# Fitting an antibody to a thiol-disulfide oxidoreductase

A surface that mixes acidic, basic and oily side chains poses an awkward chemical problem: a binder must cover the oily parts while replacing the hydrogen bonds that polar groups make with water. Here that surface belongs to a thiol-disulfide oxidoreductase from Actinomycetota, and the binder is an antibody Fv.

Target: MATSYLVFDGECGFCRKWVRHMRTWFRKHPTPIAYQSVDLLSFGLTADQCKEAVQFVSERGEISSGSDAAARVLITAGFPYSIAGWVMLAPGVSHIAQYAYKWVANNRQRFSGDPL

Starting design: VH: DVQLQESGPSLVKPSQTLSLTCSVTGDADKDSYWSWIRKFPGNRLEYMGYVSYRQYANYNPSLKSRISITRDTSKNQYYLDLNSVTTEDTATYYCANLAQGYWGQGTLVTVSA VL: DIVLTQSPATLSVTPGNSVSLSCRASQSVEILLHWYQQKSHESPRLLIKYASRLASGIPSRFRGRGRGTRFRLSINSVETEDFGMYFCQQHTYEDSTFGGGTKLEIK

The two are predicted to dock like this:
């Protein structure tokens, strides 16, 4: 089973919706944790980081943020999704994906979300 | 250091509402969830629920119909209201920040006629 | 709901000896399992966080191990101040539950 974690804002309805989709769509996925319920310093994170973007914490404690975290979720899900995940991490592609992620994050109030 | 202190009545009659206050002092992580836990006679612990700094709450499903946890950010306090109590609600009630491992001293509340 | 089962319910030990306490989860909690000590008339005290990380100010004779569904708390060379109740707690995404506890008592 996966030993990685996806640290997200538990009070963001859009974020909760996508976490629910992740758990529904993939048999293998990182364990989702609301950043409000975790001692963030022990994961090497700050609340500000978690408010800005979702955080993926690997088995070895390595942190990926935003679209890189989304890529790591896809890699965890396995074939065929892992191919898309590795592509998203490629140099250049990663920068484009992060800009797209930031736009979605900054406009998430325009999208439907799960109730808190 | 963060300190939590429970306060409220020690005796409540059946069918009434149990109301407790948790006062928080020190440099607490304001973005954490703030929880209530109770310990029954016989040393069983039950997680009751939490409230966030932004006033969102989540409750143990077994209590959801009669529990309310709220927060007053201006006073650094948060509250437990448990409606329609019975003698089975007799317990020691703790407020806690489980993320950081901080607990109040606990307050025994007895429910009896 | 995730059920935590602690064993044994009571453990008698002579000070100076070592003990091991068990906690089993009904489904995987990965490393999101914590250990608490509660002495008579005191609040619970965090000992081990995230299965194996020693909490601040806790003596190194306490050691946690485990991942997934099986966890252990070890106490090397039990001291007289160590007697009391020990609880495991899981704290995952939306849920937190406690084990039934193990009473550590003087033999």
């Amino acid at each position: 089973m996966a030993t990685s974690y996806l640290v997200f804002d538990g009070e963001c309805g859009f974020c909760r919706k996508w976490v629910r989709h992740m758990r529904t769509w993939f048999r293998k996925h990182p364990t989702p944790i609301a950043y409000q319920s975790v001692d963030l310093l022990s994961f090497g994170l700050t609340a500000d980081q978690c408010k800005e973007a979702v955080q993926f914490v690997s088995e070895r404690g390595e942190i990926s943020s935003g679209s890189d975290a989304a890529a790591r979720v896809l890699i965890t899900a396995g074939f065929p999704y892992s191919i898309a995940g590795w592509v998203m991490l490629a140099p250049g592609v990663s920068h484009i994906a992060q800009y797209a992620y930031k736009w979605v994050a900054n406009n998430r109030q325009r999208f439907s979300g799960d109730p808190l | 250091d963060v300190q939590l202190q429970e306060s409220g009545p020690s005796l409540v009659k059946p069918s009434q509402t149990l109301s407790l206050t948790c006062s928080v002092t020190g440099d607490a992580d304001k973005d954490s969830y703030w929880s209530w836990i109770r310990k029954f006679p016989g040393n069983r612990l039950e997680y009751m629920g939490y409230v966030s700094y932004r006033q969102y709450a989540n409750y143990n499903p077994s209590l959801k119909s009669r529990i309310s946890i709220t927060r007053d950010t201006s006073k650094n306090q948060y509250y437990l209201d448990l409606n329609s109590v019975t003698t089975e609600d007799t317990a020691t009630y703790y407020c806690a920040n489980l993320a950081q491992g901080y607990w109040g001293q606990g307050t025994l509340v007895t429910v009896s006629a | 709901d995730i059920v935590l089962t602690q064993s044994p319910a009571t453990l008698s030990v002579t000070p100076g000896n070592s003990v091991s306490l068990s906690c089993r989860a009904s489904q995987s909690v990965e490393i999101l399992l914590h250990w608490y000590q509660q002495k008579s008339h005191e609040s619970p005290r965090l000992l081990i966080k995230y299965a194996s990380r020693l909490a601040s100010g806790i003596p190194s004779r306490f050691r946690g191990r485990g991942r997934g569904t099986r966890f252990r708390l070890s106490i090397n060379s039990v001291e007289t101040e160590d007697f009391g109740m020990y609880f495991c707690q899981q704290h995952t995404y939306e849920d937190s539950t406690f084990g039934g506890g193990t009473k550590l008592e003087i033999k």

Every structure and outcome here is a computer prediction, not a laboratory measurement. Binder residues are marked heavy or light and numbered sequentially along each chain. Each step modifies the incumbent, the best design so far.

## Step 1: heavy S32V/A99L

Problem: Is heavy S32V/A99L predicted to bind less or more avidly than the starting design?

Solution: Far less avidly, in the prediction. Heavy S32 originally grazes target Q36, and heavy A99 rests against target S37 and V38. The variant has no reliable pose, so crowding by the larger side chains is only a guess. The starting design stays.

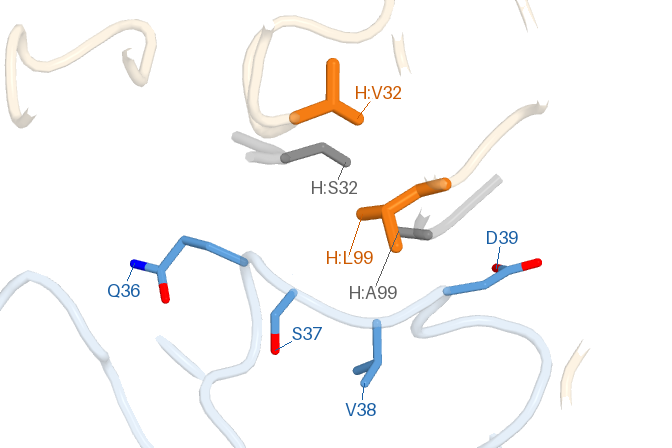
Heavy S32V/A99L beside target Q36, S37 and V38, with old side chains gray, new ones orange and target residues blue. Here and below, any dashes link polar atoms that lie close in one sampled model; some don't hold up in repeat predictions, and the text doesn't count them.

## Step 2: heavy S52G/Q55K

Problem: Would heavy S52G/Q55K hurt the predicted grip?

Solution: No, it is expected to improve it. Target E11 loses its hydrogen bond to heavy S52 and its salt bridge to heavy R54, but gains hydrogen bonds from the backbone of heavy Y53, R54, K55 and Y56. The loop seems to cradle the carboxylate, perhaps helped by the room glycine leaves. The pair becomes the incumbent.

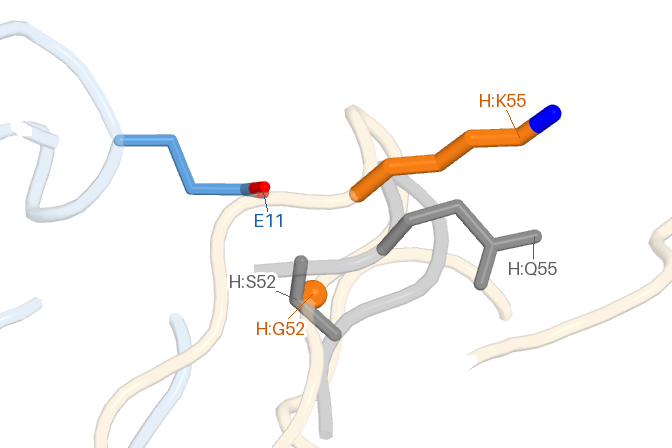
Heavy S52G/Q55K with target E11.

## Step 3: heavy Y33W/K55G

Problem: With heavy Y33W/K55G, does the modelled hold change?

Solution: Not really; it is predicted to be about the same. Tryptophan keeps tyrosine's packing and backbone pairing with target Q36, adding contact with target G10 and a hydrogen bond to E11. Heavy positions 55 and 56 lose their backbone bonds to E11, possibly offsetting that gain. The incumbent stays.

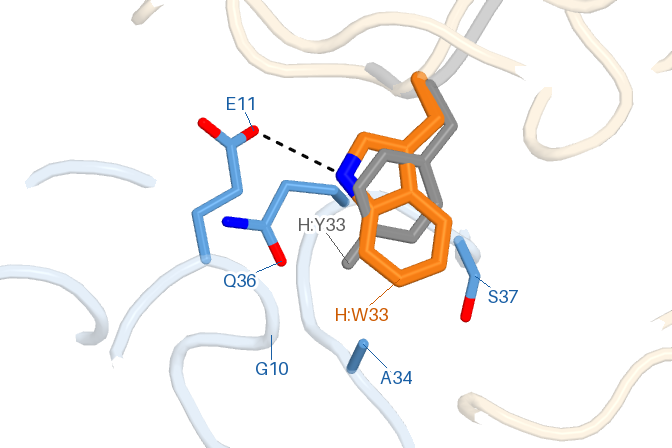
Heavy Y33W among target G10, E11, A34, Q36 and S37.

## Step 4: heavy R54M, light Y50K

Problem: How does heavy R54M with light Y50K change predicted affinity?

Solution: It probably lowers it. Methionine keeps the backbone bond to target E11 but cannot form arginine's salt bridge with D9. Light K50 hydrogen-bonds to target S42, abandoning tyrosine's oily contacts with V38 and F43. Either loss could matter, and neither substitution is kept.

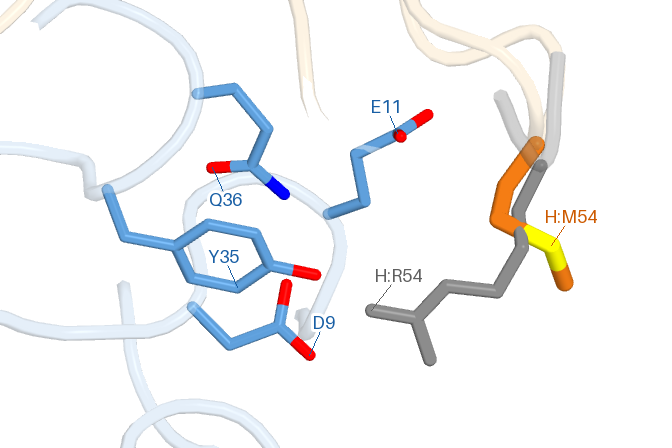
Heavy R54M near target D9 and E11.

## Step 5: heavy Y33R, light L32F

Problem: Is heavy Y33R with light L32F predicted to bind better, worse or the same?

Solution: Much worse, in the model. Of tyrosine's broad footprint, heavy R33 retains only packing against target Q36, and heavy K55 and Y56 release target E11. Light position 32 keeps target I33 and trades T31 for Y5 and V38. The missing ring at heavy 33 is the likelier culprit, and the pair is dropped.

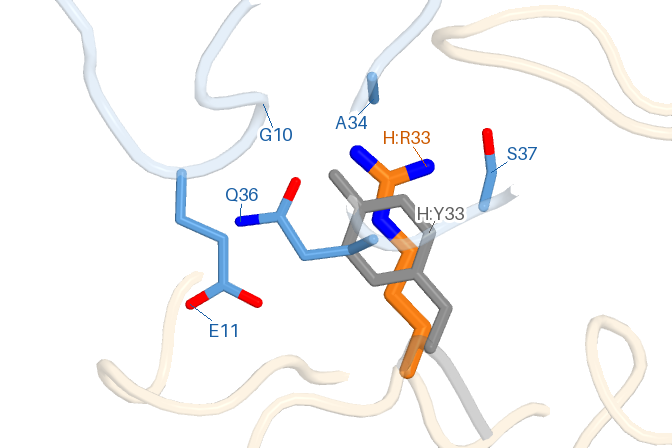
Heavy Y33R near target E11, A34, Q36 and S37.

## Step 6: light L32V/Y93S

Problem: Light L32V/Y93S: good idea or bad idea for predicted binding?

Solution: Neither, really; computed binding holds steady. Valine only brushes target T31 and I33, where leucine nestles. Serine keeps target F8 but gives up tyrosine's contacts with R16 and V19. The lost contacts appear dispensable, and the incumbent stays.

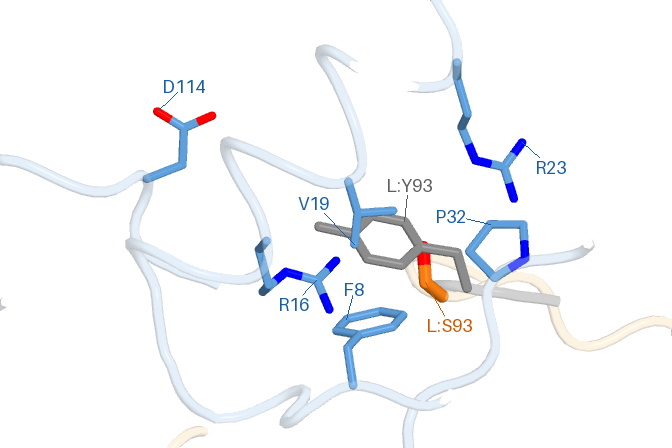
Light Y93S near target F8, R16 and V19.

## Step 7: light H91Q/Y93L

Problem: Should light H91Q/Y93L bind less or more avidly than the incumbent?

Solution: More avidly, the model predicts. Leucine keeps target F8, loses V19 and bonds to R16 through its own backbone, while light Q91 loses histidine's faint contact with target S37. Elsewhere, light K49, Y50 and R53 gain contacts with target S37, I33 and F43, respectively, though heavy K55 and Y56 release E11. The benefit may come from this resettling. Both substitutions carry forward.

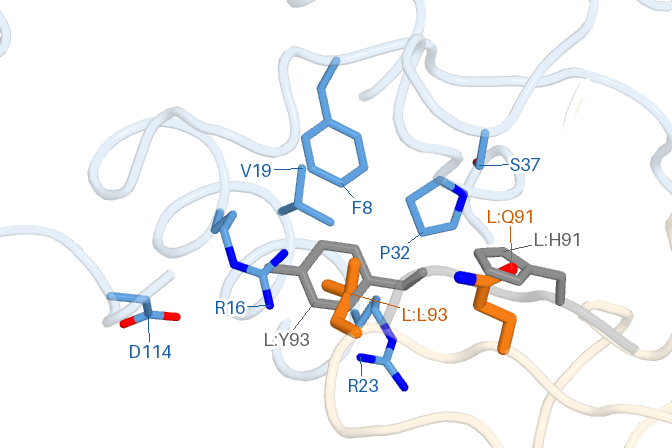
Light H91Q/Y93L with target F8, R16, V19 and S37.

## Step 8: heavy Y53R, light D95H

Problem: Would heavy Y53R with light D95H weaken the modelled grip?

Solution: No, predicted binding holds steady. Heavy position 53 bonds to target E11 through its backbone, which arginine preserves, although its positive charge lands near target K51. Light position 95 makes no lasting contact either way. Neither substitution is kept.

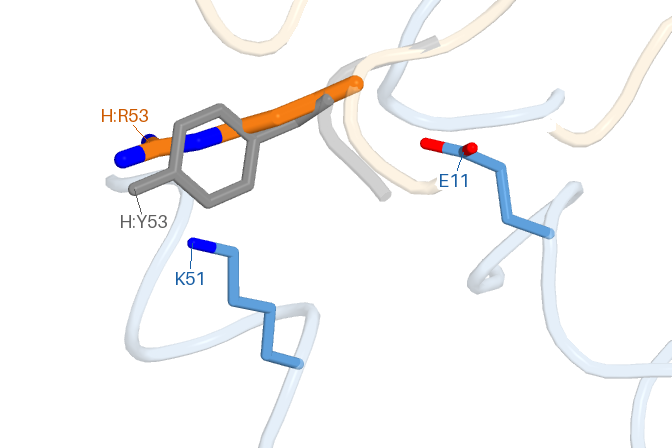
Heavy Y53R with target E11 and K51.

## Step 9: light E30R/Y50F

Problem: If we swap in light E30R/Y50F, is the predicted hold any different?

Solution: Not appreciably, in the model. Light position 30 trades a salt bridge with target R23 for hydrogen bonds to H29 and T31. Light F50 keeps target I33 and exchanges Y5 for V38 and F43, suggesting that a ring suits this oily patch even without a hydroxyl. The incumbent stays.

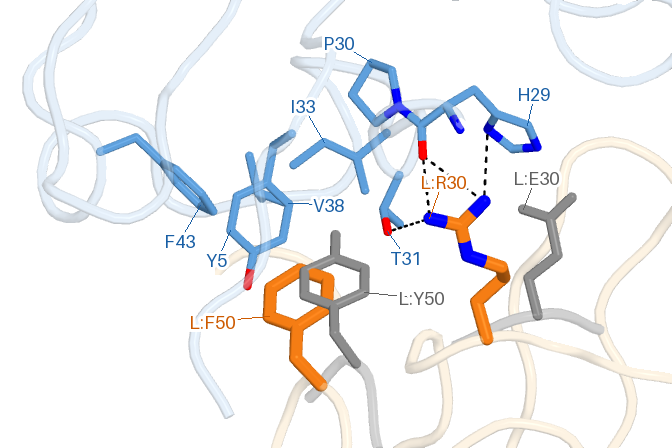
Light E30R/Y50F with target H29, T31, I33, V38 and F43.

## Step 10: heavy G52H, light K49I

Problem: What does heavy G52H with light K49I do to computed affinity?

Solution: It probably lowers it sharply. Histidine presses against target E11 and Q36 where glycine leaves space, and heavy Y53 and R54 lose their backbone bonds to E11. Bulk plausibly disrupts the cradle, though light I49 also forfeits lysine's bond to the target S37 backbone. The pair is dropped.

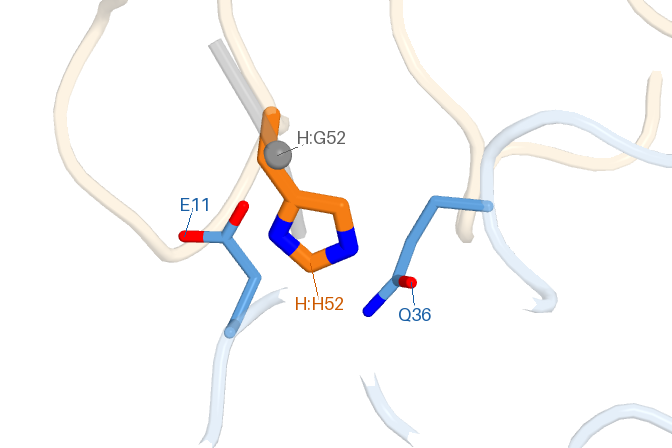
Heavy G52H beside target E11 and Q36.

## Step 11: heavy R54A/Y56F

Problem: Is heavy R54A/Y56F expected to bind better, worse or the same?

Solution: Worse, by prediction. Heavy F56 keeps tyrosine's contact with target L116 and adds E11. Alanine preserves the backbone bond to E11 but loses the salt bridge to target D9. Methionine loses it too in step 4, which points to that charge pair without isolating it. The incumbent stays.

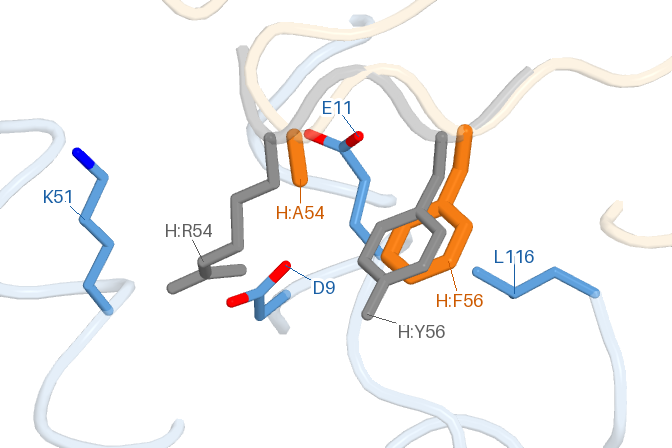
Heavy R54A/Y56F with target D9, E11 and L116.

## Step 12: light R53Q/L93Y

Problem: Is light R53Q/L93Y a good or bad idea for modelled binding?

Solution: Neither; predicted affinity is about level. Glutamine replaces arginine's packing on target F43 with a hydrogen bond to S42. Tyrosine spreads from target F8 across V19, R23, P32 and I33 but loses the bond to R16. Wider coverage brings no net gain, and the pair is set aside.

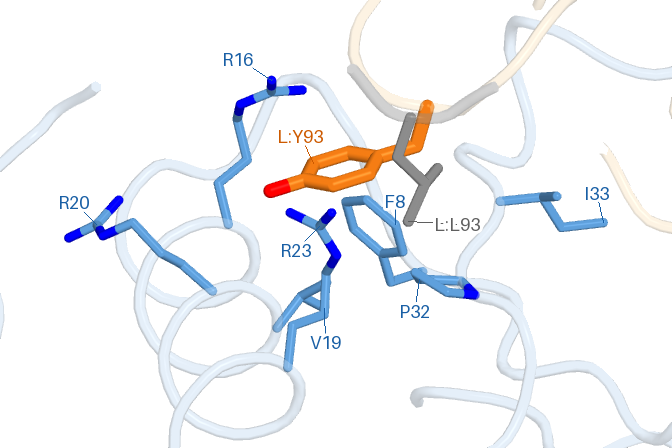
Light L93Y near target F8, V19, R23, P32 and I33, with the old binder overlaid on the new pose.

## Step 13: heavy N58D, light R53Q

Problem: Does the model have heavy N58D with light R53Q binding less or more avidly?

Solution: More avidly, it predicts. Light Q53 again trades target F43 for S42, while heavy D58 loses asparagine's slight contact with target L116. Heavy K55 and Y56 regain their backbone bonds to target E11, and heavy Y33 returns to S37. The restored cradle may help, but the contacts do not reveal which substitution is responsible. Both carry forward.

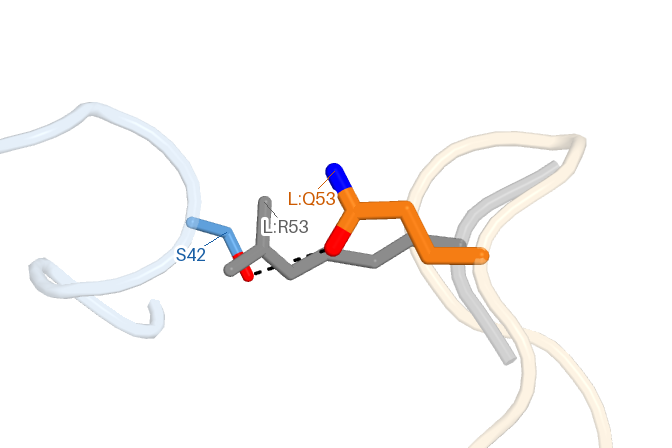
Light R53Q beside target S42, with the old binder overlaid on the new pose.

## Step 14: light E30D/L93E

Problem: Would light E30D/L93E hurt the computed grip?

Solution: No, it should hold steady. Light D30 stays against target T3 and adds hydrogen bonds to Y5 and the A2 backbone. Light E93 keeps target F8 and P32 and forms salt bridges with R16 and R23. The cost of stripping water from these charges may cancel the benefit. The incumbent stays.

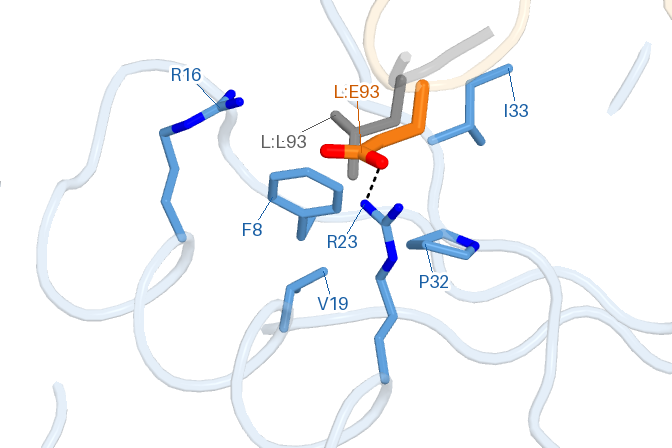
Light L93E near target F8, R16, R23 and P32.

## Step 15: heavy Y33H, light I31W

Problem: Does heavy Y33H with light I31W alter the predicted hold?

Solution: Yes, the modelled hold is far weaker. Histidine keeps the backbone pairing with target Q36 and hydrogen-bonds to E11, but loses tyrosine's contacts with G10, A34 and S37. Heavy K55 and Y56 release E11, and light position 31 moves from target Y5 to T3. The smaller ring may cover too little, though tryptophan could share the blame. The pair is dropped.

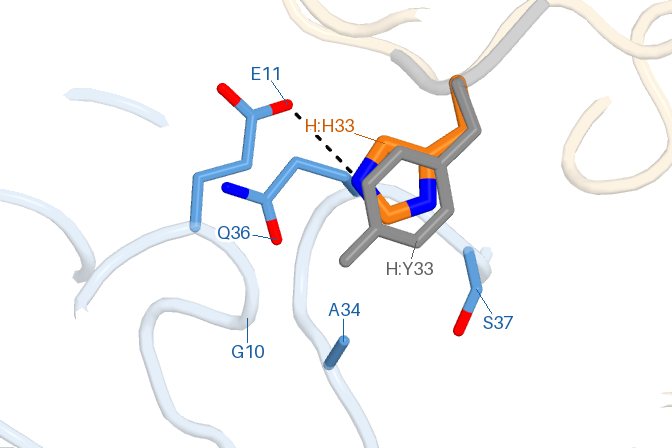
Heavy Y33H among target G10, E11, A34, Q36 and S37.

## What this target wants

The best design comes from step 13 and carries heavy S52G/Q55K/N58D and light H91Q/Y93L/R53Q. Its interface is confidently modelled, and its predicted binding is far better than the starting design's.

Final design: VH: DVQLQESGPSLVKPSQTLSLTCSVTGDADKDSYWSWIRKFPGNRLEYMGYVGYRKYADYNPSLKSRISITRDTSKNQYYLDLNSVTTEDTATYYCANLAQGYWGQGTLVTVSA VL: DIVLTQSPATLSVTPGNSVSLSCRASQSVEILLHWYQQKSHESPRLLIKYASQLASGIPSRFRGRGRGTRFRLSINSVETEDFGMYFCQQQTLEDSTFGGGTKLEIK

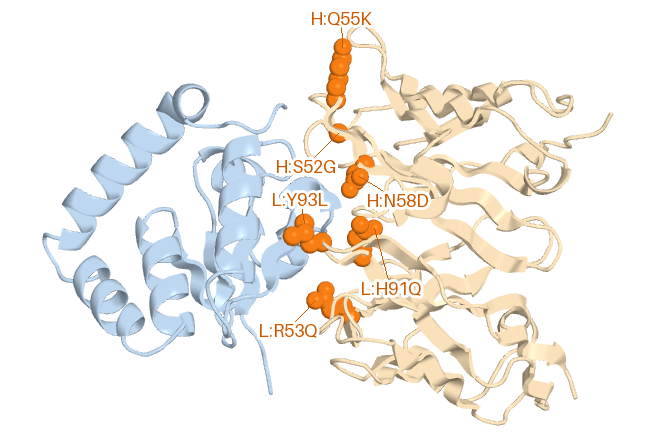
The final complex, with the target pale blue, the binder pale orange and side chains that differ from the start as orange spheres.

Because substitutions come in pairs, lessons about single positions are inferences. The predictions favor a backbone cradle for target E11 from heavy 53–56, with glycine at heavy 52 and arginine at heavy 54 to meet target D9. They also favor a large aromatic at heavy 33, tyrosine or tryptophan, lying across target A34, Q36 and S37. Heavy D31 pairs with target K51, and the small heavy A99 fits against S37 and V38.

On the light chain, the favored design has aliphatic residues at 31 and 32 against target Y5, a ring at 50 near F43, and glutamine at 53 bonding to S42. Light K49 and E94 pair with target D39 and R23. Light 93 is permissive: tyrosine, serine, leucine and glutamate all reach target F8.

The predictions argue against bulk at heavy 52, enlarging heavy 32 and 99 together, removing the charge at heavy 54, and arginine or histidine at heavy 33. Variants with large aromatics at light 31 or 32, isoleucine at light 49 or lysine at light 50 also fare poorly, though their partner substitutions may be responsible.